A nanobody against a Pseudomonas carrier domain-containing protein

The starting design is a nanobody modelled against a Pseudomonas carrier domain-containing protein, gripping it with all three CDRs and part of the framework. Nothing has been measured in a lab, so every structure and every effect described here is a computed prediction.

Target sequence: MVSSLERVEIEREVIEILSGSLMQSDRLIGSDSQLVKDLYVDSIVLIEMILELNERFGIELFEVEVAEWKTVREICRSVESCIVQKL

Starting nanobody: QVQLQESGGGLVQPGGSLRLSCAASGSISSFIRMGWYRQDPGKGRELVALIFRTGLLLYAGSVKGRFTISRDNAKNTVYLEMSSLKPEDTAVYYCNAVKRVGGFSTEQFWGQGTQVTVSS

The two are predicted to dock like this:
């Protein structure tokens, strides 16, 4: 649905949001980065990230779907799915 | 509240061009994003192009390089310039706009659709 170039733009925006929320710019963040193991995302950071993602992309991420995220790639898939939303 | 009206659809030959317009009854500068979706008979709506308040543009891979989305805030209008049209671009094209309603909620607005038919 979305081209590989557009997926790169989504990933870049997601990584930017994560970098701001974590306040640690010396970490390498990629699509395979694990939220808990590599990035130490806790529930407060997760809520802040959900709000920022929803605001920036104009989407409504659901708590159940968000609770299953393990990697940055899964965040990006959820964002894309919300944007592409079939009716 | 806000109403969206599409125009500019029609019948065109393969390789042709069309410009779709989506006029809003109110200011478009407050929407988080606007865009175009399309629907083939028997399928759900699929994304074509989005323009975000931040200036980010997103395109479906099937239209990237052939379609251009833009906006004119003064006219409260979003455009889809379609070129190098193919038969598979035949669909009803819908304008969509999204605005923030509350901390976790959005409201979506949809137009009635405009038919694009690409046929020899």
């Amino acid at each position: 649905m979305v081209s590989s170039l557009e997926r790169v733009e989504i990933e870049r925006e997601v990584i930017e949001i994560l970098s701001g929320s974590l306040m640690q710019s010396d970490r390498l963040i990629g699509s395979d980065s694990q939220l808990v193991k590599d990035l130490y995302v806790d529930s407060i950071v997760l809520i802040e990230m959900i709000l920022e993602l929803n605001e920036r992309f104009g989407i409504e991420l659901f708590e159940v779907e968000v609770a299953e995220w393990k990697t940055v790639r899964e965040i990006c898939r959820s964002v894309e799915s919300c944007i592409v939303q079939k009716l | 509240q806000v109403q969206l009206q599409e125009s500019g659809g029609g019948l065109v030959q393969p390789g042709g061009s069309l410009r779709l317009s989506c006029a809003a009854s109110g200011s478009i500068s407050s929407f988080i994003r606007m865009g175009w979706y399309r629907q083939d008979p028997g399928k759900g709506r699929e994304l074509v192009a989005l323009i975000f308040r931040t200036g980010l543009l997103l395109y479906a891979g099937s239209v990237k390089g052939r379609f251009t989305i833009s906006r004119d805030n003064a006219k409260n209008t979003v455009y889809l310039e379609m070129s190098s049209l193919k038969p598979e671009d035949t669909a009803v094209y819908y304008c969509n706009a999204v605005k923030r309603v509350g901390g976790f909620s959005t409201e979506q607005f949809w137009g009635q659709g405009t038919q694009v038919t690409v046929s020899s």

Residues are numbered sequentially along each chain, not by an antibody scheme, and belong to the nanobody unless marked as the target's. CDR1 and CDR3 meet the target's F57–E60 stretch and the helix leading into it. R33 hydrogen-bonds to the backbone of target F57 and G58, while R100, along with R53 of CDR2, forms a salt bridge with target E55. CDR2 also lays L50 and F52 against target I83 and F57, and L56 and L58 along the target's first helix. The framework reaches both ends of the target chain. Each variant is compared with the parent sequence, meaning the best design up to that point.

1. The variant with L50R, F52W and G103D ranks far worse. In the parent, L50 and F52 cover the hydrophobic target residues I83 and F57, and G103 grazes target L51. The variant has no reliable pose to inspect. Charge and extra bulk may suit that greasy patch poorly, though the three mutations cannot be separated.

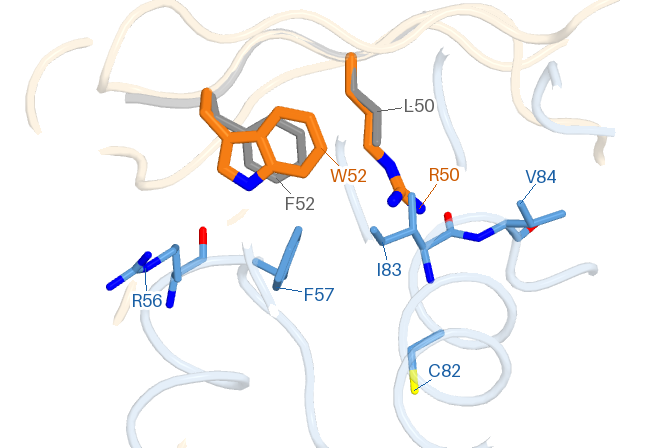
F52W and L50R, overlaid on the parent's pose near target F57 and I83, with old side chains in gray, new ones in orange and target residues in blue. Here and below, any dashes link polar atoms that lie close in one sampled model; the text goes by what most predictions agree on, which may be fewer bonds.

2. With L58K, predicted binding is reduced. This CDR2 leucine rests on target E6 and I10, and the lysine variant cannot be placed with confidence. A positive charge looks attractive beside a glutamate, but the nonpolar contact with target I10 probably matters more.

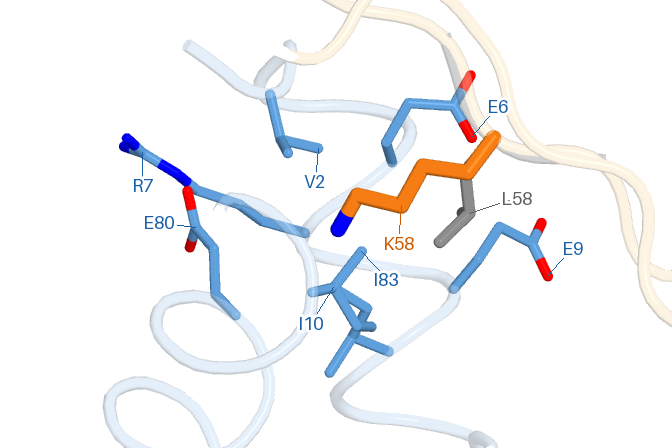
L58K on the parent's pose, with target E6, E9 and I10.

3. R33H, L50G and Y59F together are predicted to diminish binding. They remove the CDR1 arginine that bonds to the target backbone, strip away the side chain lying on target I83, and alter a tyrosine that only skims the target's N-terminus. The resulting pose is uncertain, and the blame cannot be apportioned.

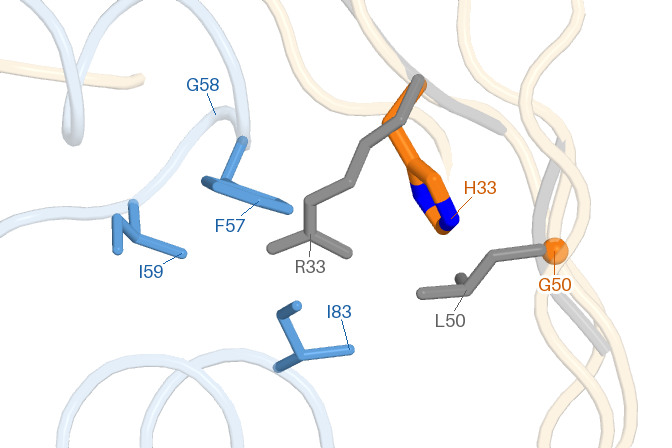
R33H and L50G on the parent's pose, with target F57, G58 and I83.

4. L57W ranks worse. This CDR2 leucine makes only glancing contact with target E6, and no dependable pose emerges with tryptophan, so the contacts do not explain the loss.

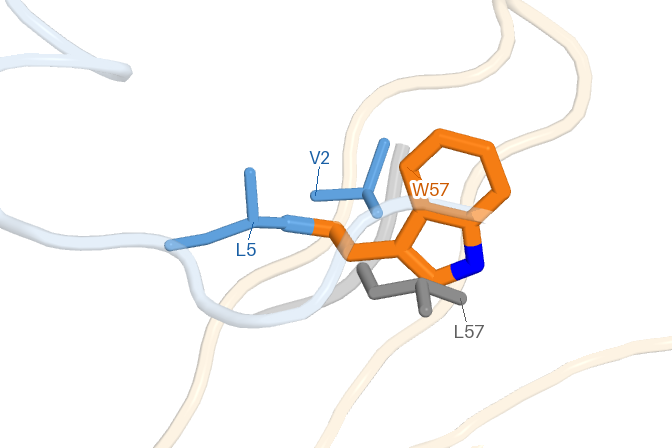
L57W beside target V2 and L5.

5. For L50Y, F52I and L57K, predicted affinity is lower. The residue over target I83 grows, the one over target F57 loses its aromatic ring, and peripheral position 57 gains a charge. A poorer fit to the hydrophobic patch is plausible, but the pose is too uncertain to confirm it.

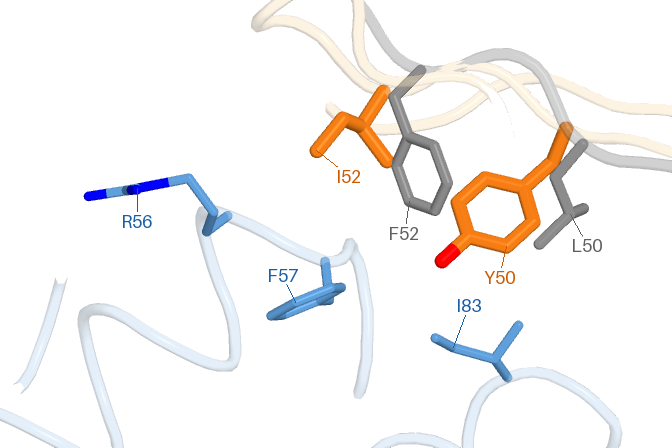
F52I and L50Y near target R56, F57 and I83.

6. The I32K variant is predicted to bind more weakly. I32, in CDR1, sits against target G58, where the lack of a side chain leaves the backbone exposed. The variant has no trustworthy pose, but a long, charged lysine may be awkward so close to the target's main chain.

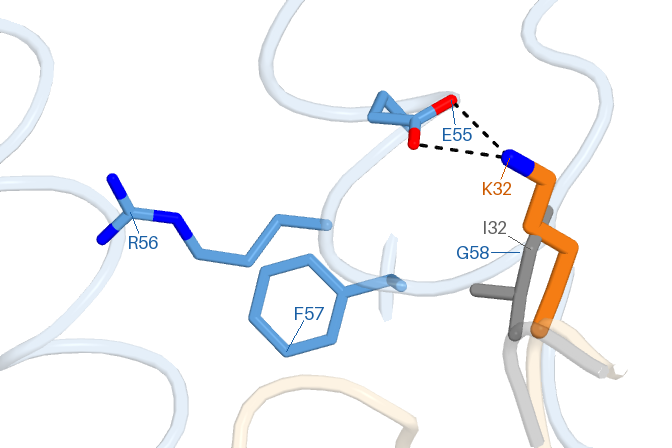
I32K beside target E55 through G58.

7. L58V reduces predicted binding. Valine keeps the position hydrophobic, yet the pose becomes unreliable. Being a carbon shorter, it may not reach target E6 and I10 as leucine does.

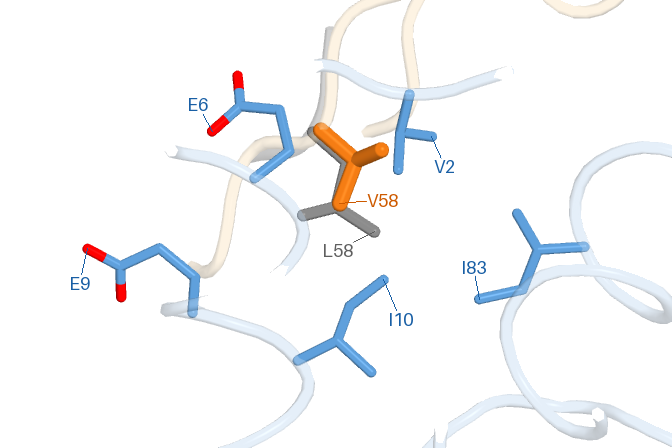
L58V with target E6, E9 and I10.

8. Combining R33Y, L50V and Y59D gives a much lower predicted affinity and no convincing pose. The arginine that bonds to target F57 and G58 is gone, the side chain on target I83 shrinks, and an acid appears near target E6. Any of these could contribute.

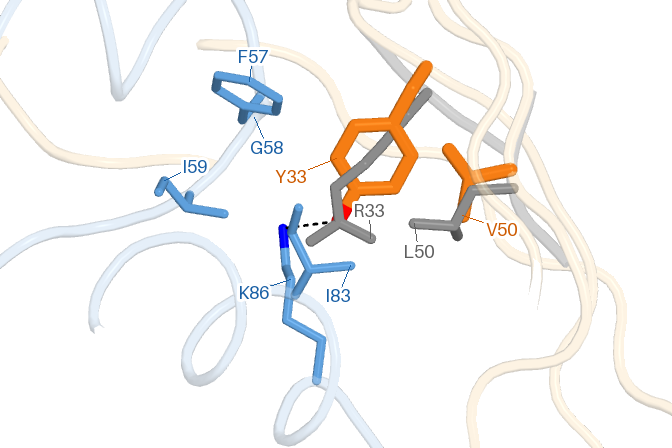
R33Y and L50V with target F57, G58 and I83.

9. L58I ranks better, and the variant becomes the parent sequence. Isoleucine lies on target E6 and I10 just as leucine did, so the gain presumably comes from how its branching fits the helix. Taken with lysine and valine, this suggests a site that wants a hydrophobic side chain of about leucine's size.

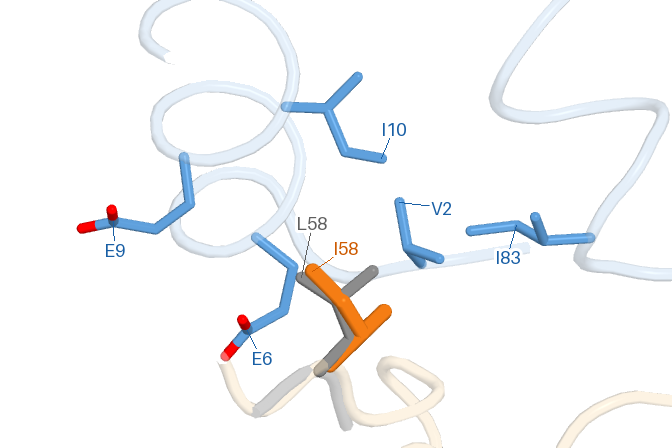
L58I with target E6, E9 and I10.

10. V98A is predicted to diminish binding sharply. V98, in CDR3, presses on target G58, and with alanine no firm pose is found. Since glycine has no side chain to offer, the nanobody probably has to supply the bulk that fills this space.

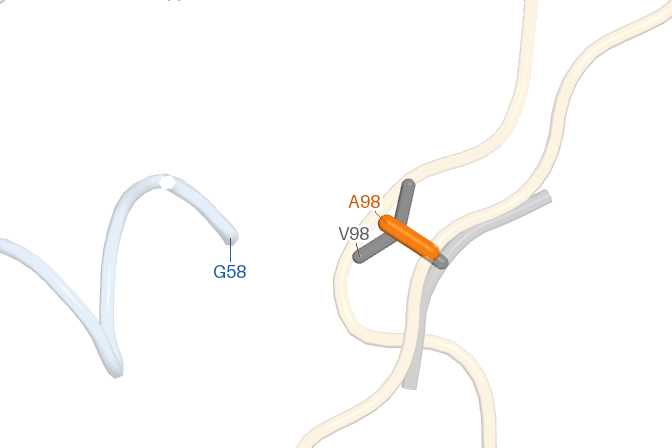
V98A facing target G58.

11. With L56S, the design ranks far worse and its placement becomes doubtful. In the current parent, L56 lies across target E9 and E13. Glutamates have nonpolar stems that a leucine can cover, and serine is likely too small and polar to do so.

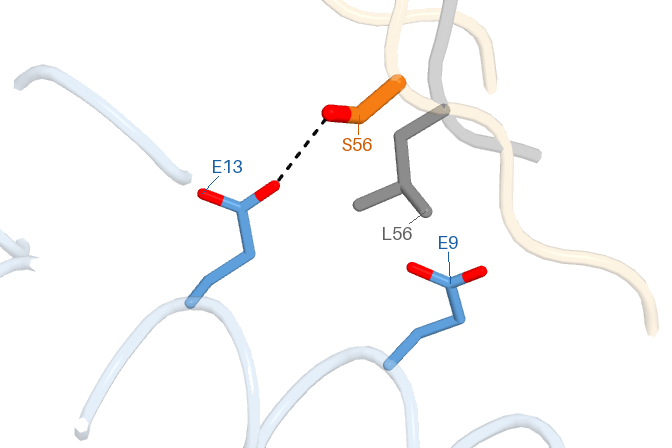
L56S beside target E9 and E13.

12. I32T, R100M and S105Y improve predicted binding, and all three are carried forward. T32 touches target F57 as well as G58. M100 gives up arginine's salt bridge to target E55 and its hydrogen bond to the backbone of target N54, and instead lies along target N54, E55 and G58. Y105, like the serine before it, only brushes target E60, while T106 gains contact with target I59. Broader packing seems to make up for the lost polar bonds, though no single mutation can take the credit.

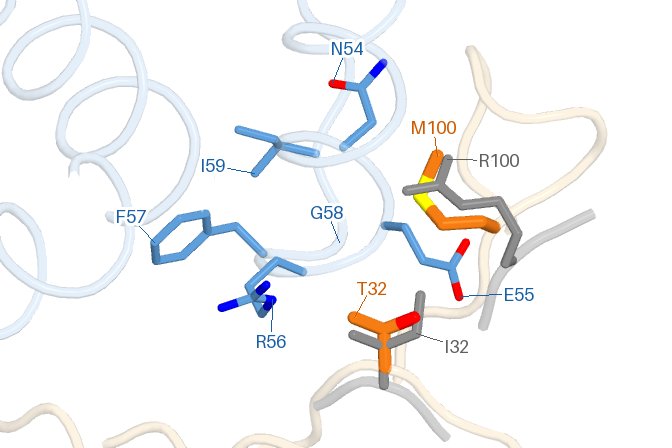
R100M and I32T along target N54 through I59.

13. The L57I, F104M and Y105V variant is predicted to bind far more weakly. Of the three parent residues, only F104 is well engaged, on target I50 and L51; the others just graze target E6 and E60. Without a reliable pose, the cause remains open.

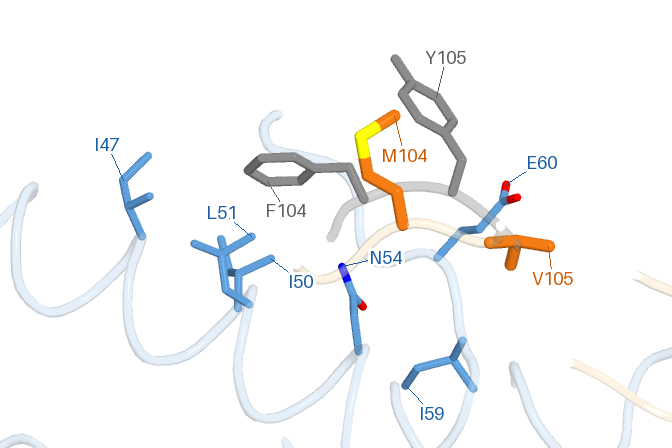
F104M and Y105V on the parent's pose, with target I50, L51 and E60.

14. T32A, R33V and G103L rank far worse, with no credible pose. T32 and R33 both engage target F57 and G58, and in this parent the backbone of G103 hydrogen-bonds to target N54. Shrinking the CDR1 pair and adding bulk in CDR3 could disturb either contact region.

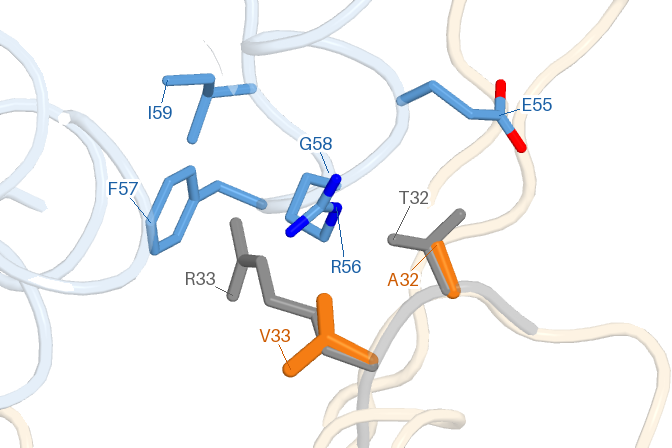
R33V and T32A on the parent's pose, with target F57, G58 and I59.

15. R33T alone greatly reduces predicted binding and leaves the pose unresolved. Arginine can donate hydrogen bonds to the exposed carbonyls where a helix ends, a likely description of its grip on target F57 and G58. Threonine is polar too, but presumably far too short.

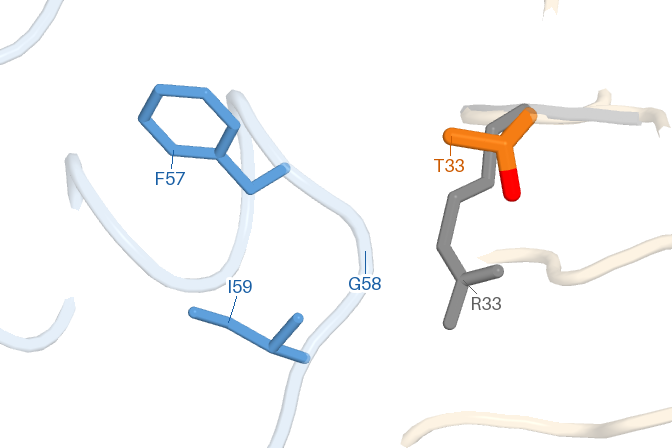
R33T on the parent's pose, with target F57, G58 and I59.

16. For R33Y alone, predicted affinity is much lower, again without a settled pose. Tyrosine has more reach than threonine, but a rigid ring with one hydroxyl seems a poor substitute for arginine's flexible, charged tip at target F57 and G58. This loss may also account for much of the drop in variant 8.

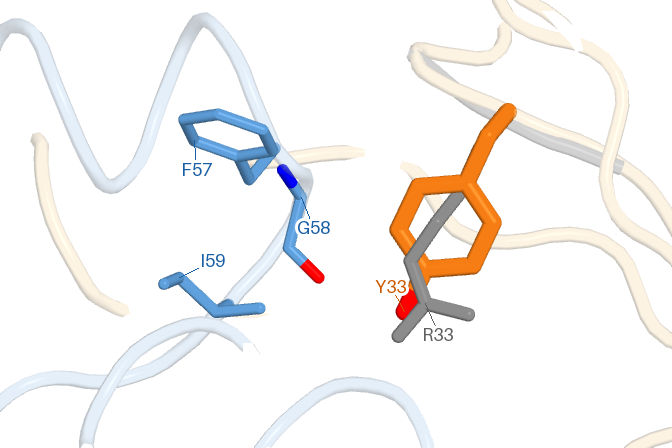
R33Y on the parent's pose, with target F57, G58 and I59.

17. L50V, G103S and F104V are predicted to boost binding, and this variant becomes the parent. S103 nestles against target L51 and E55, keeps the backbone hydrogen bond to target N54, and adds backbone and side-chain bonds to target E55. V104 touches the target only lightly where phenylalanine packed, and V50 eases away from target I83, which F52 now reaches. L56 picks up target E13 again, and R53 loses its salt bridge to target E55. The serine's bonds are a tempting explanation, but its effect is not isolated.

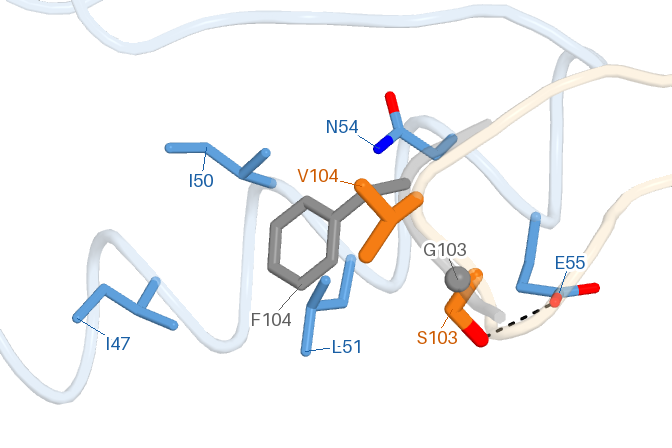
G103S and F104V with target I50, L51, N54 and E55.

18. With T32V, V50L and Y105S, the design ranks worse. V32 keeps threonine's contact with target G58, L50 returns to target I83, and S105 largely loses the contact tyrosine now makes with target E60. R53 regains its salt bridge and T106 touches target G58, but R45 leaves target K86, and S103 loses both target L51 and its bond to target N54. The looser CDR3 fit may outweigh the recovered contacts.

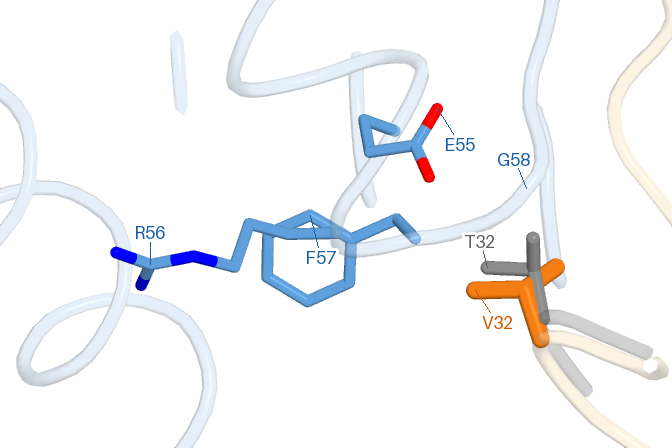
T32V beside target E55 through G58.

19. R33G, L57E and S103L are predicted to diminish binding severely, and no clear pose survives. Losing the arginine at target F57 and G58 could be enough by itself. The variant also removes the serine hydroxyl that bonds to target E55 and puts an acid near target E6.

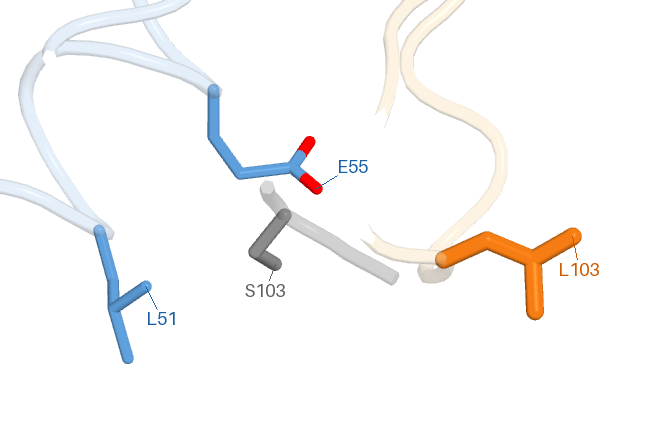
S103L on the parent's pose, with target L51 and E55.

The best design overall is variant 17, which carries I32T, L50V, L58I, R100M, G103S, F104V and S105Y. It ranks far better than the start, although its modelled interface is only moderately confident.

Final nanobody: QVQLQESGGGLVQPGGSLRLSCAASGSISSFTRMGWYRQDPGKGRELVAVIFRTGLLIYAGSVKGRFTISRDNAKNTVYLEMSSLKPEDTAVYYCNAVKMVGSVYTEQFWGQGTQVTVSS

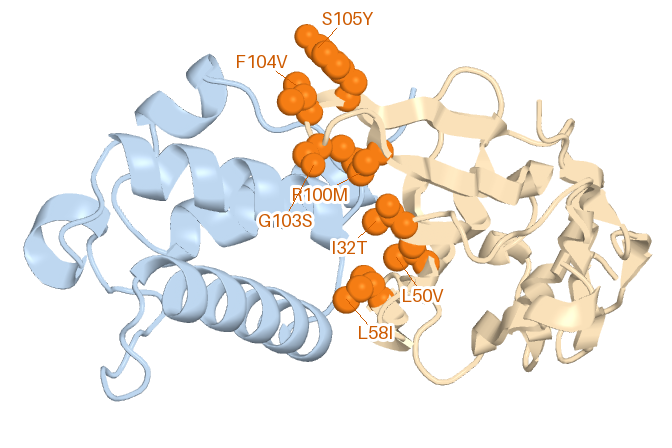
The whole final complex, with the target in pale blue, the nanobody in pale orange and side chains that differ from the start as orange spheres.

The predictions favor a binder that holds the target's F57–G58 backbone with arginine at 33 and fills the space beside it with valine rather than alanine at 98. Along the target's first helix they favor hydrophobic side chains despite the surrounding glutamates, with leucine at 56 and isoleucine at 58. These four positions have the clearest support, since each was mutated alone.

Evidence from combined mutations is softer, but points to threonine at 32, methionine at 100 and serine at 103 around target N54–G58, tyrosine at 105 on target E60, and phenylalanine at 52 over target F57 and I83. Valine is accommodated at 50 and 104. T106 and the framework residues Y37, R45, L47, G61 and K64 also make contacts, but are never varied.

The predictions argue against replacing R33, shrinking 56, 58 or 98, and placing lysine at 32 or 58 or tryptophan at 57. Although the target is acidic, the best design has shed both starting salt bridges to target E55, so close packing and well-placed hydrogen bonds appear to count for more than charge pairing alone.